Student: Here are the two sequences we start from.
Target, a chagasin-domain (proteinase inhibitor I42) protein from Intrasporangium: MQHVISEPPDGARIQVAPGDEVVLRLGQQSGGGYLWTLAEVPQFLSVLATEVEQVERAQPGLLRTAALGLRATRAGTGDVVVTLRRPWEVEPVEQRRIHIEVR
Starting binder, a 67-residue minibinder: MSLEEIYRRAGGDPDEAARRLFEYAEEQGSWEVFEDVVDFLIEQEMYEPIAKYEPLIDAWEERRRRQ

A model of the two together, with the target as the first chain:
Amino acid sequence: MQHVISEPPDGARIQVAPGDEVVLRLGQQSGGGYLWTLAEVPQFLSVLATEVEQVERAQPGLLRTAALGLRATRAGTGDVVVTLRRPWEVEPVEQRRIHIEVR
Amino acid sequence: MSLEEIYRRAGGDPDEAARRLFEYAEEQGSWEVFEDVVDFLIEQEMYEPIAKYEPLIDAWEERRRRQ
């Protein structure tokens, strides 16, 4: 089963079963080089191919949506951390921690 | 002229490529071209040359936000 989670807030909690896929959809400003990336991924999740989708101006300041895909490979609990940053900078401008339980 | 052609004409010098590409974006005067240049350079993994133009990138981004 695939779980699509749009704009998960920091501290979001998600429960899935082994073998499930999770797709995190995250909005980002167009331009400036800012990209959402997976900064931390627990061992019970594997990273799927990711892509950036462009979202037409449905809301001020949002021009793109990133889709970050994960697969639950076995039972476990832990956090996924995603960051919004420029690849040439060290410090992110935004971070979200999403708690994932696979059971 | 395409961004790939501009890049190629820099002869493999990443600093010269970034200079030409950002100069082109400034000449076009469009946020879309500017975004395309940044995306192109990220795709080429040319992070150090991009970093030198961060003030320019920030100025363009700020102007776009005010619209």
């Amino acid at each position: 089963m695939q779980h699509v989670i749009s704009e998960p807030p920091d501290g979001a909690r998600i429960q899935v079963a082994p073998g499930d896929e999770v797709v995190l959809r995250l909005g980002q400003q167009s331009g400036g080089g800012y990209l959402w990336t997976l900064a931390e991924v627990p061992q019970f999740l594997s990273v799927l191919a990711t892509e950036v989708e462009q979202v037409e101006r449905a809301q001020p300041g949002l021009l793109r949506t990133a889709a970050l895909g994960l697969r639950a490979t076995r039972a476990g609990t832990g956090d996924v951390v995603v960051t919004l940053r420029r690849p040439w900078e060290v410090e992110p401008v935004e971070q979200r921690r999403i708690h994932i339980e696979v059971r | 002229m395409s961004l790939e052609e501009i890049y190629r004409r820099a002869g493999g010098d990443p600093d010269e490529a970034a200079r030409r590409l950002f100069e082109y974006a400034e000449e076009q005067g469009s946020w879309e071209v500017f975004e395309d240049v940044v995306d192109f350079l990220i795709e080429q993994e040319m992070y150090e040359p991009i970093a030198k133009y961060e003030p320019l990138i920030d100025a363009w981004e700020e102007r776009r936000r005010r619209q």
Where do they meet?

Tutor: Helices 3 and 4 of the binder cover three neighbouring patches of the target. One is small and glycine-rich, Ser30 to Gly33, with Leu35 close by. One centres on Arg64, near the Pro60-Gly61-Leu62 loop. The third is the loop Arg86-Pro87-Trp88-Glu89. In the starting model, binder Glu35 hydrogen-bonds at Ser30 and Gly31, Asp39 pairs with Arg64, Ile42 and Tyr47 rest on Pro87 and Trp88, and Glu54, Asp58 and Glu61 surround Arg86. Structures and binding changes alike come from a computational model; nobody has observed them in an experiment.

Student: Trial 1 combines E35L, E54K and E61P. What does that do to the binder's predicted affinity for the target?

Tutor: Lowers it, by a large margin, so the parent stays. Glu35 loses its hydrogen bonds to Ser30 and Gly31, and Glu54 and Glu61 lose their salt bridges with Arg86. The model finds no reliable placement for the variant. A likely factor is E54K, which sets a positive charge facing Arg86, though the three mutations can't be separated.

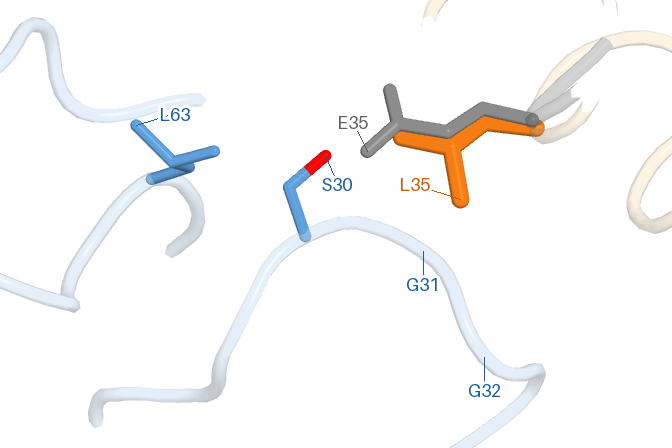
Close-up of E35L near the target's Ser30, Gly31, Gly32 and Leu63, with the old side chain gray, the new one orange and target residues blue. Throughout, dashed lines are the polar contacts of just the one model drawn; some don't hold up in repeat predictions, and the text doesn't count them.

Student: Trial 2 is E23D, E61M and R64H. Should this variant be expected to bind worse than the parent?

Tutor: No, about the same, so the parent is kept. Residue 23 touches nothing on the target. Met61 gives up the salt bridge with Arg86 but lies against Gln29, Gly32 and Tyr34, while His64 loses the hydrogen bond to Ser30's backbone and only grazes Leu62. Perhaps the new nonpolar contact offsets the lost charge pair.

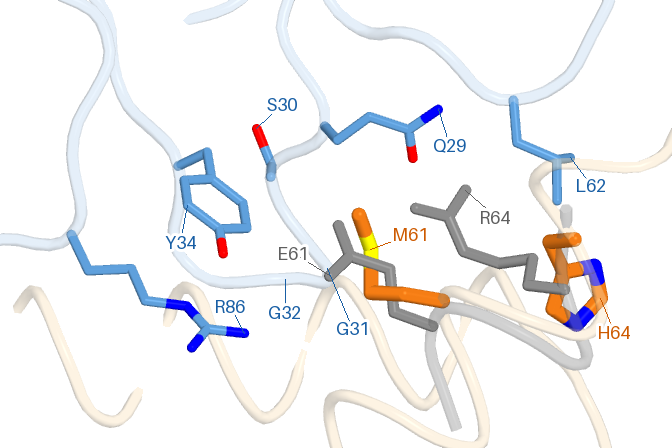
Close-up of E61M and R64H near the target's Gln29, Ser30, Gly32, Tyr34 and Arg86.

Student: Trial 3 is E54N, D58Q and E61L. In which direction does it push predicted binding?

Tutor: Downward, and far, so the parent stays. All three parent residues form salt bridges with Arg86, and all three replacements are uncharged. The modelled pose is no longer dependable. The probable reason is that Arg86 is left with no acidic partner.

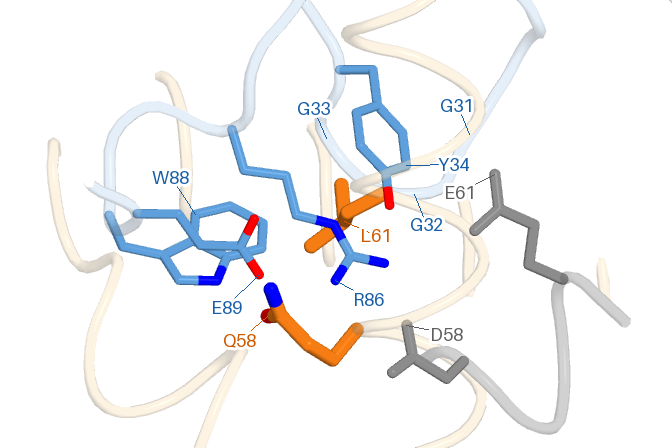
Close-up of E61L and D58Q near the target's Gly32, Tyr34, Arg86 and Trp88.

Student: Trial 4 is I42F, Y47G, D58E and E61W. What happens to predicted affinity?

Tutor: It drops sharply, and the parent stays. Ile42 and Tyr47 both cover Pro87 and Trp88, and the model can't place their replacements with any confidence. Glycine has no side chain to cover anything, so Y47G is a plausible contributor. D58E keeps its charge, and nothing here shows how it fares alone.

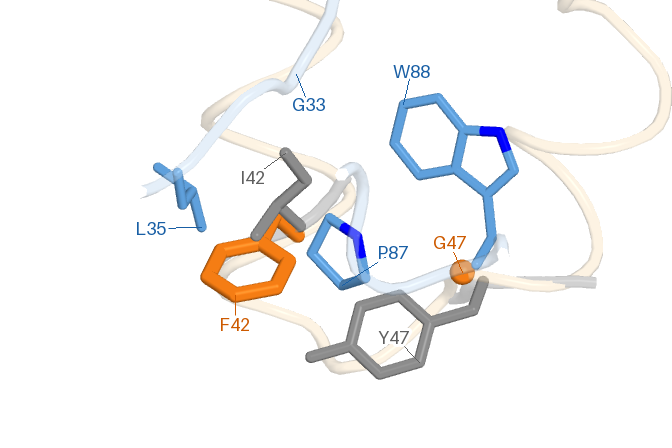
Close-up of I42F and Y47G near the target's Gly33, Leu35, Pro87 and Trp88.

Student: Trial 5 is V38I, I50D, I57A and D58W. We're deciding which designs to keep: is it predicted to bind worse than the parent?

Tutor: Yes, far worse, and the parent is kept. Ile50 and Ile57 sit against Trp88, Asp58 pairs with Arg86, and Val38 makes only marginal contact. No trustworthy pose survives. I50D puts a charge where a greasy side chain met an aromatic ring, which probably hurts, but the set is tested only as a whole.

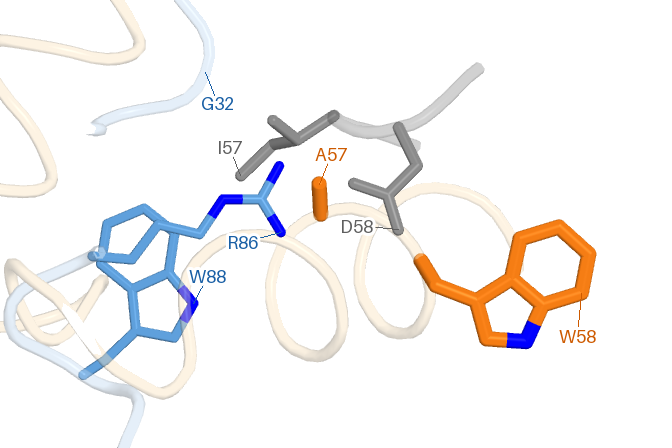
Close-up of I57A and D58W near the target's Gly32, Arg86 and Trp88.

Student: Trial 6 is E35Y, I50L and E61M. Which way does predicted binding move?

Tutor: Upward, so this variant becomes the parent. Tyr35 gives up Glu35's hydrogen bonds and rests on Gly31. Leu50 still covers Trp88. Met61 swaps its Arg86 salt bridge for contact with Gly32 and Tyr34, and binder Arg64 loses its hydrogen bond to Ser30. One inference is that larger, less charged side chains suit the glycine patch, while Glu54 and Asp58 still serve Arg86.

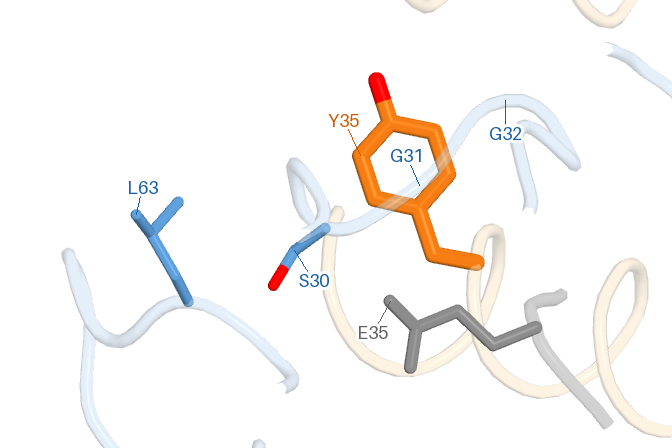
Close-up of E35Y near the target's Ser30, Gly31, Gly32 and Leu63.

Student: Trial 7 starts from that parent, with Y35F, I42H and E54D. What does it do to predicted affinity?

Tutor: Lowers it greatly; the parent stays. Glu54 pairs with Arg86 and hydrogen-bonds to Trp88, and Ile42 covers Gly33, Pro87 and Trp88. The variant has no reliable pose. Histidine is more polar than isoleucine and aspartate is shorter than glutamate, so either could weaken the fit; the trial can't say which does.

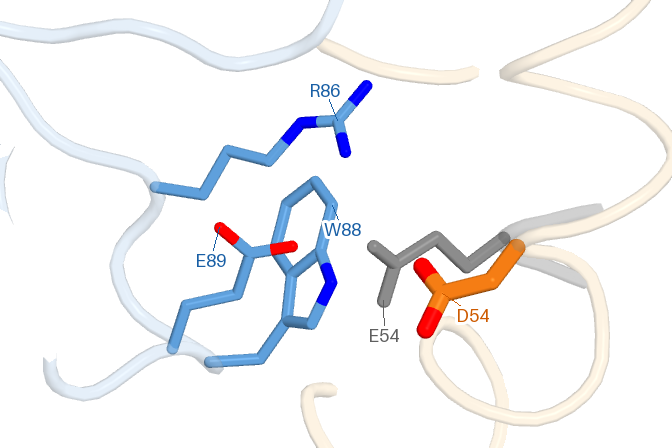
Close-up of E54D near the target's Arg86, Trp88 and Glu89.

Student: Trial 8 is Y35Q, D36K, V38Q and Y47M. Is it expected to bind worse than the parent?

Tutor: Yes, much worse, and the parent is retained. Tyr35 sits on Gly31 and Tyr47 on Pro87 and Trp88, whereas Asp36 has no lasting contact and Val38 a faint one. The modelled placement becomes unreliable. Losing two aromatic rings from the interface may be the main cost.

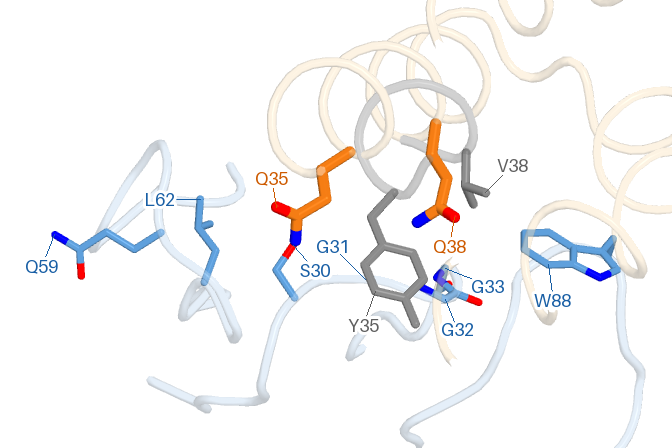
Close-up of Y35Q and V38Q near the target's Ser30, Gly31, Gly32, Leu62 and Trp88.

Student: Trial 9 is D39N, I42L and E43D. In which direction does predicted binding go?

Tutor: Upward, giving a new parent. Asp39's salt bridge with Arg64 is replaced by Asn39's hydrogen bonds to Ser30, Arg64 and the backbone of Gly31 and Gly61. Asp43, where Glu43 touched nothing, now pairs with Arg64. Leu42 reaches Ser30, Gly33, Leu35 and Pro87. The binder shifts as a whole, and Tyr47 leaves Trp88. Perhaps neutral, polar asparagine suits this mixed spot, with the charge pairing passed to residue 43.

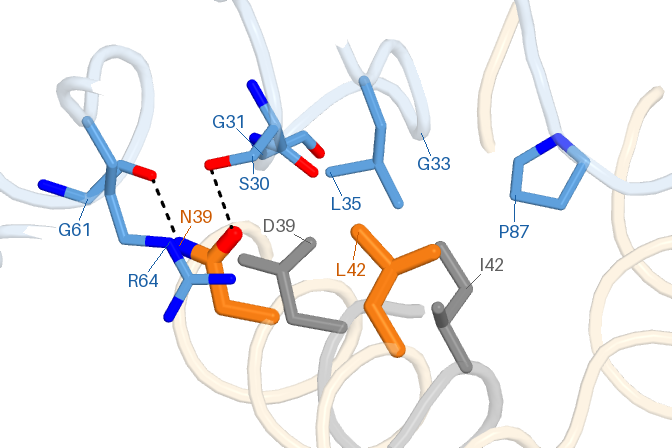
Close-up of I42L and D39N near the target's Ser30, Gly31, Leu35, Gly61, Arg64 and Pro87.

Student: Trial 10 is N39D, L42I and E54Q, so two positions revert. What happens to predicted affinity?

Tutor: It falls a long way, so the parent stays. Asp39 makes salt bridges with Arg57 and Arg64, and Ile42 and Tyr47 touch Trp88 again, but Asn39's hydrogen bonds and Asp43's salt bridge are gone. Gln54 still hydrogen-bonds to Trp88, yet being uncharged it can't form a salt bridge with Arg86, which may matter most.

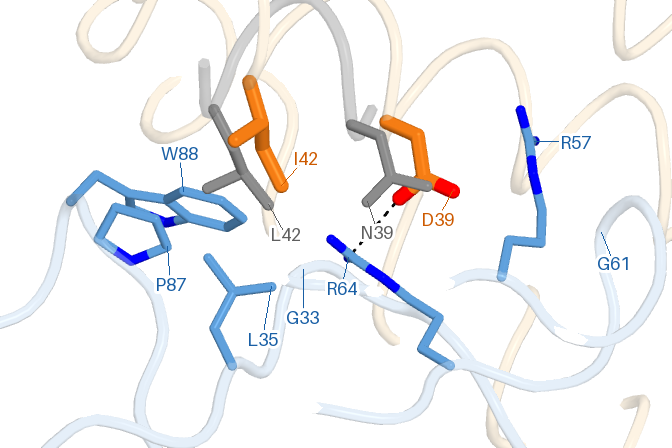
Close-up of L42I and N39D near the target's Leu35, Arg57, Gly61, Arg64, Pro87 and Trp88.

Student: Trial 11 is V38R, N39P, E54K and M61F. Should it bind worse than the parent, by prediction?

Tutor: Yes, far worse, and the parent holds. Asn39's hydrogen bonds and Glu54's salt bridge are both at stake, along with Val38's contact on Gly31 and Met61's on Gly32 and Tyr34. The variant has no dependable pose. Proline's side chain can't hydrogen-bond as asparagine's does, a probable part of the loss.

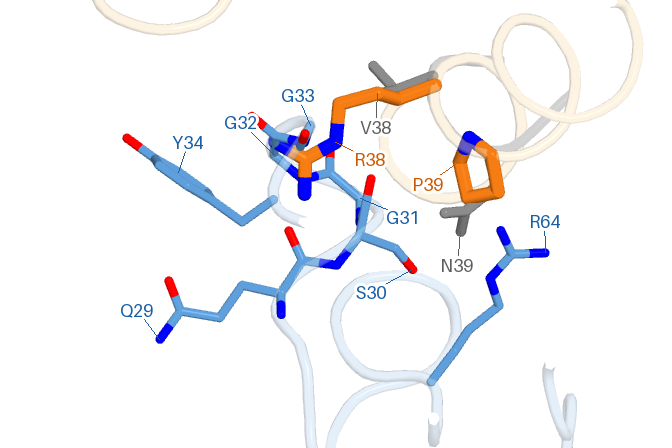
Close-up of N39P and V38R near the target's Ser30, Gly31, Gly32, Tyr34 and Arg64.

Student: Trial 12 is E32D, M46L, P49A and A51G. Which way does predicted binding move?

Tutor: Upward, so it becomes the parent. The contacts don't explain why. Asp32 touches Pro60 just as Glu32 did, residues 46 and 49 face no target residue, Gly51 touches Trp88 less than Ala51 did, and Met61 lets go of Tyr34.

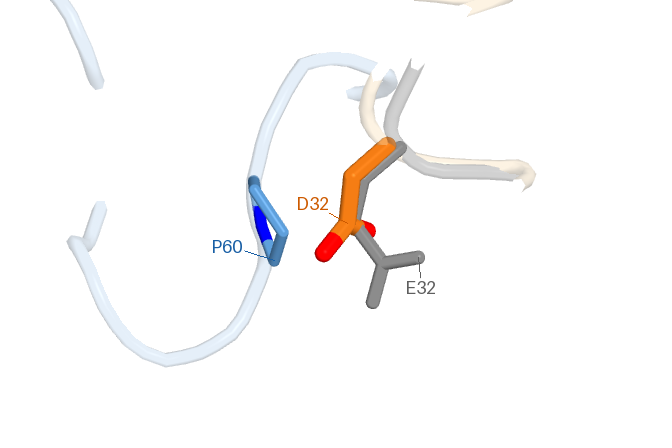
Close-up of E32D near the target's Pro60.

Student: Trial 13 is D32S, L42V and G51A. What does it do to predicted affinity?

Tutor: Lowers it, plainly but not drastically; the parent stays. Ser32 keeps Pro60 and Ala51 regains Trp88. Val42, however, keeps only Leu35, where Leu42 also reaches Ser30, Gly33 and Pro87, and Ile57 loses Trp88. Valine's smaller side chain is the likeliest reason, though not an isolated one.

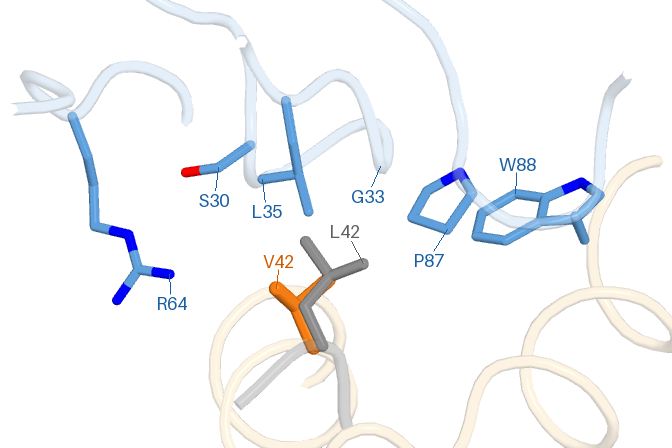
Close-up of L42V near the target's Ser30, Gly33, Leu35 and Pro87.

Student: Trial 14 is N39S, Y47E and D58W. Is it predicted to bind worse than the parent?

Tutor: Yes, by a wide margin, and the parent stays. Asn39 carries the hydrogen bonds around Ser30 and Arg64, Tyr47 rests on Pro87, and Asp58 pairs with Arg86. None of the replacements is confidently placed. D58W removes a negative charge beside Arg86, a reasonable suspect among the three.

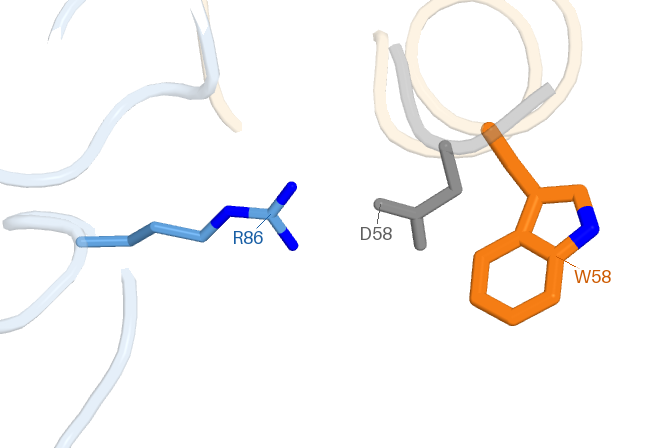
Close-up of D58W near the target's Arg86.

Student: Trial 15 is Q44R, W60M and R64H. In which direction does it push predicted binding?

Tutor: Upward, and this variant becomes the parent. None of the three positions has a steady target contact before or after, so the interface offers no explanation.

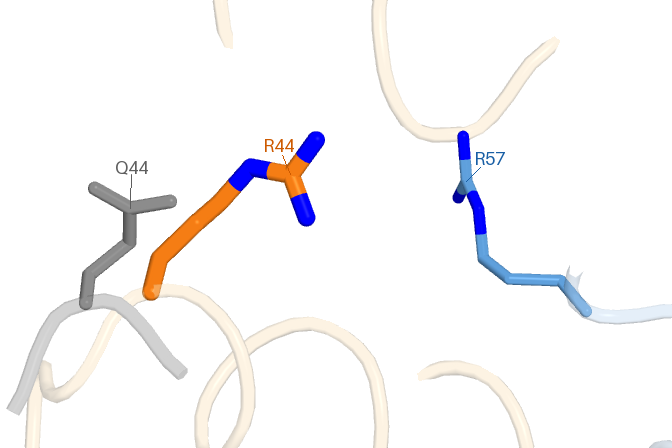
Close-up of Q44R, with the target's Arg57 drawn.

Student: Trial 16 is N39A, E54Q and D58K. What happens to predicted affinity?

Tutor: It drops severely, and the parent stays. Alanine can't replace Asn39's side-chain hydrogen bonds, and Glu54 and Asp58 both lose the negative charge that pairs with Arg86. The model has no confident pose. Lysine facing arginine probably adds repulsion.

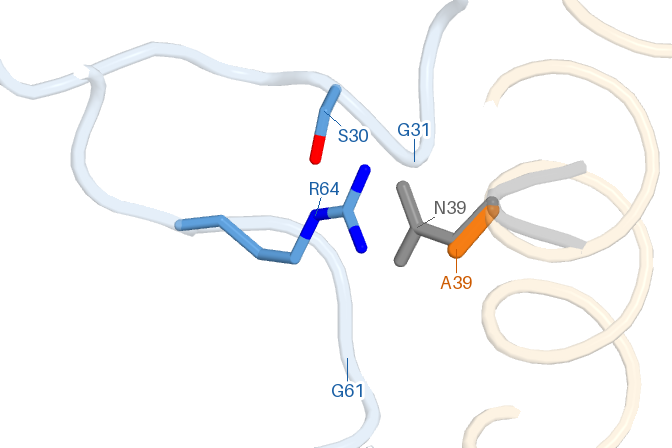
Close-up of N39A near the target's Ser30, Gly31, Gly61 and Arg64.

Student: So which design comes out on top?

Tutor: The trial 15 variant, predicted to bind far better than the starting design.
Its sequence: MSLEEIYRRAGGDPDEAARRLFEYAEEQGSWDVFYDVVNFLLDRELYEALGKYEPLIDAMMERHRRQ

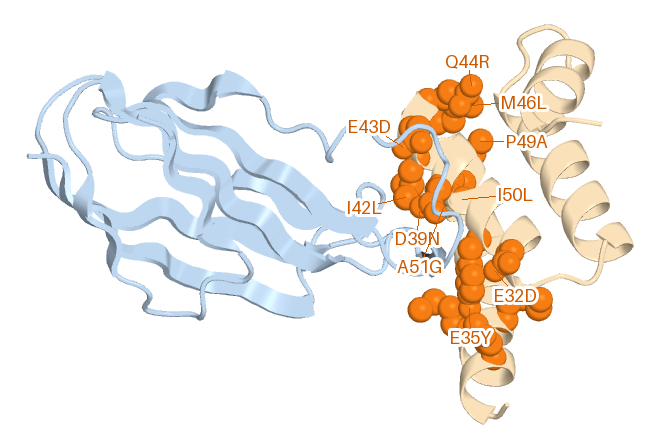
The whole final complex, with the target pale blue, the binder pale orange and the side chains that differ from the start as orange spheres.

Student: What does this target want from a binder?

Tutor: The predictions favor acid next to Arg86. Glu54 and Asp58 stay throughout, and every set that changes either one scores far worse, even with D58E or E54D, though always in company. Position 61 can lose its acid: methionine appears in a neutral set and a better one, while proline, leucine, tryptophan and phenylalanine appear only in failing sets.

Around Ser30, Gly31 and Arg64, they favor asparagine at 39, with Asp43 pairing with Arg64. Aspartate, proline, serine and alanine at 39 all coincide with large losses from the later parents. Tyrosine at 35 is the best choice seen over Gly31.

For the nonpolar surface, leucine at 42 fits best among those tried, and Leu50, Ile57 and Tyr47 cover Trp88, Gly32 and Pro87 in turn. Avoid charge at 47 or 50, and avoid stripping 47 to glycine. These lessons rest on grouped mutations, so they are leanings rather than rules, and the gains in trials 12 and 15 remain unexplained.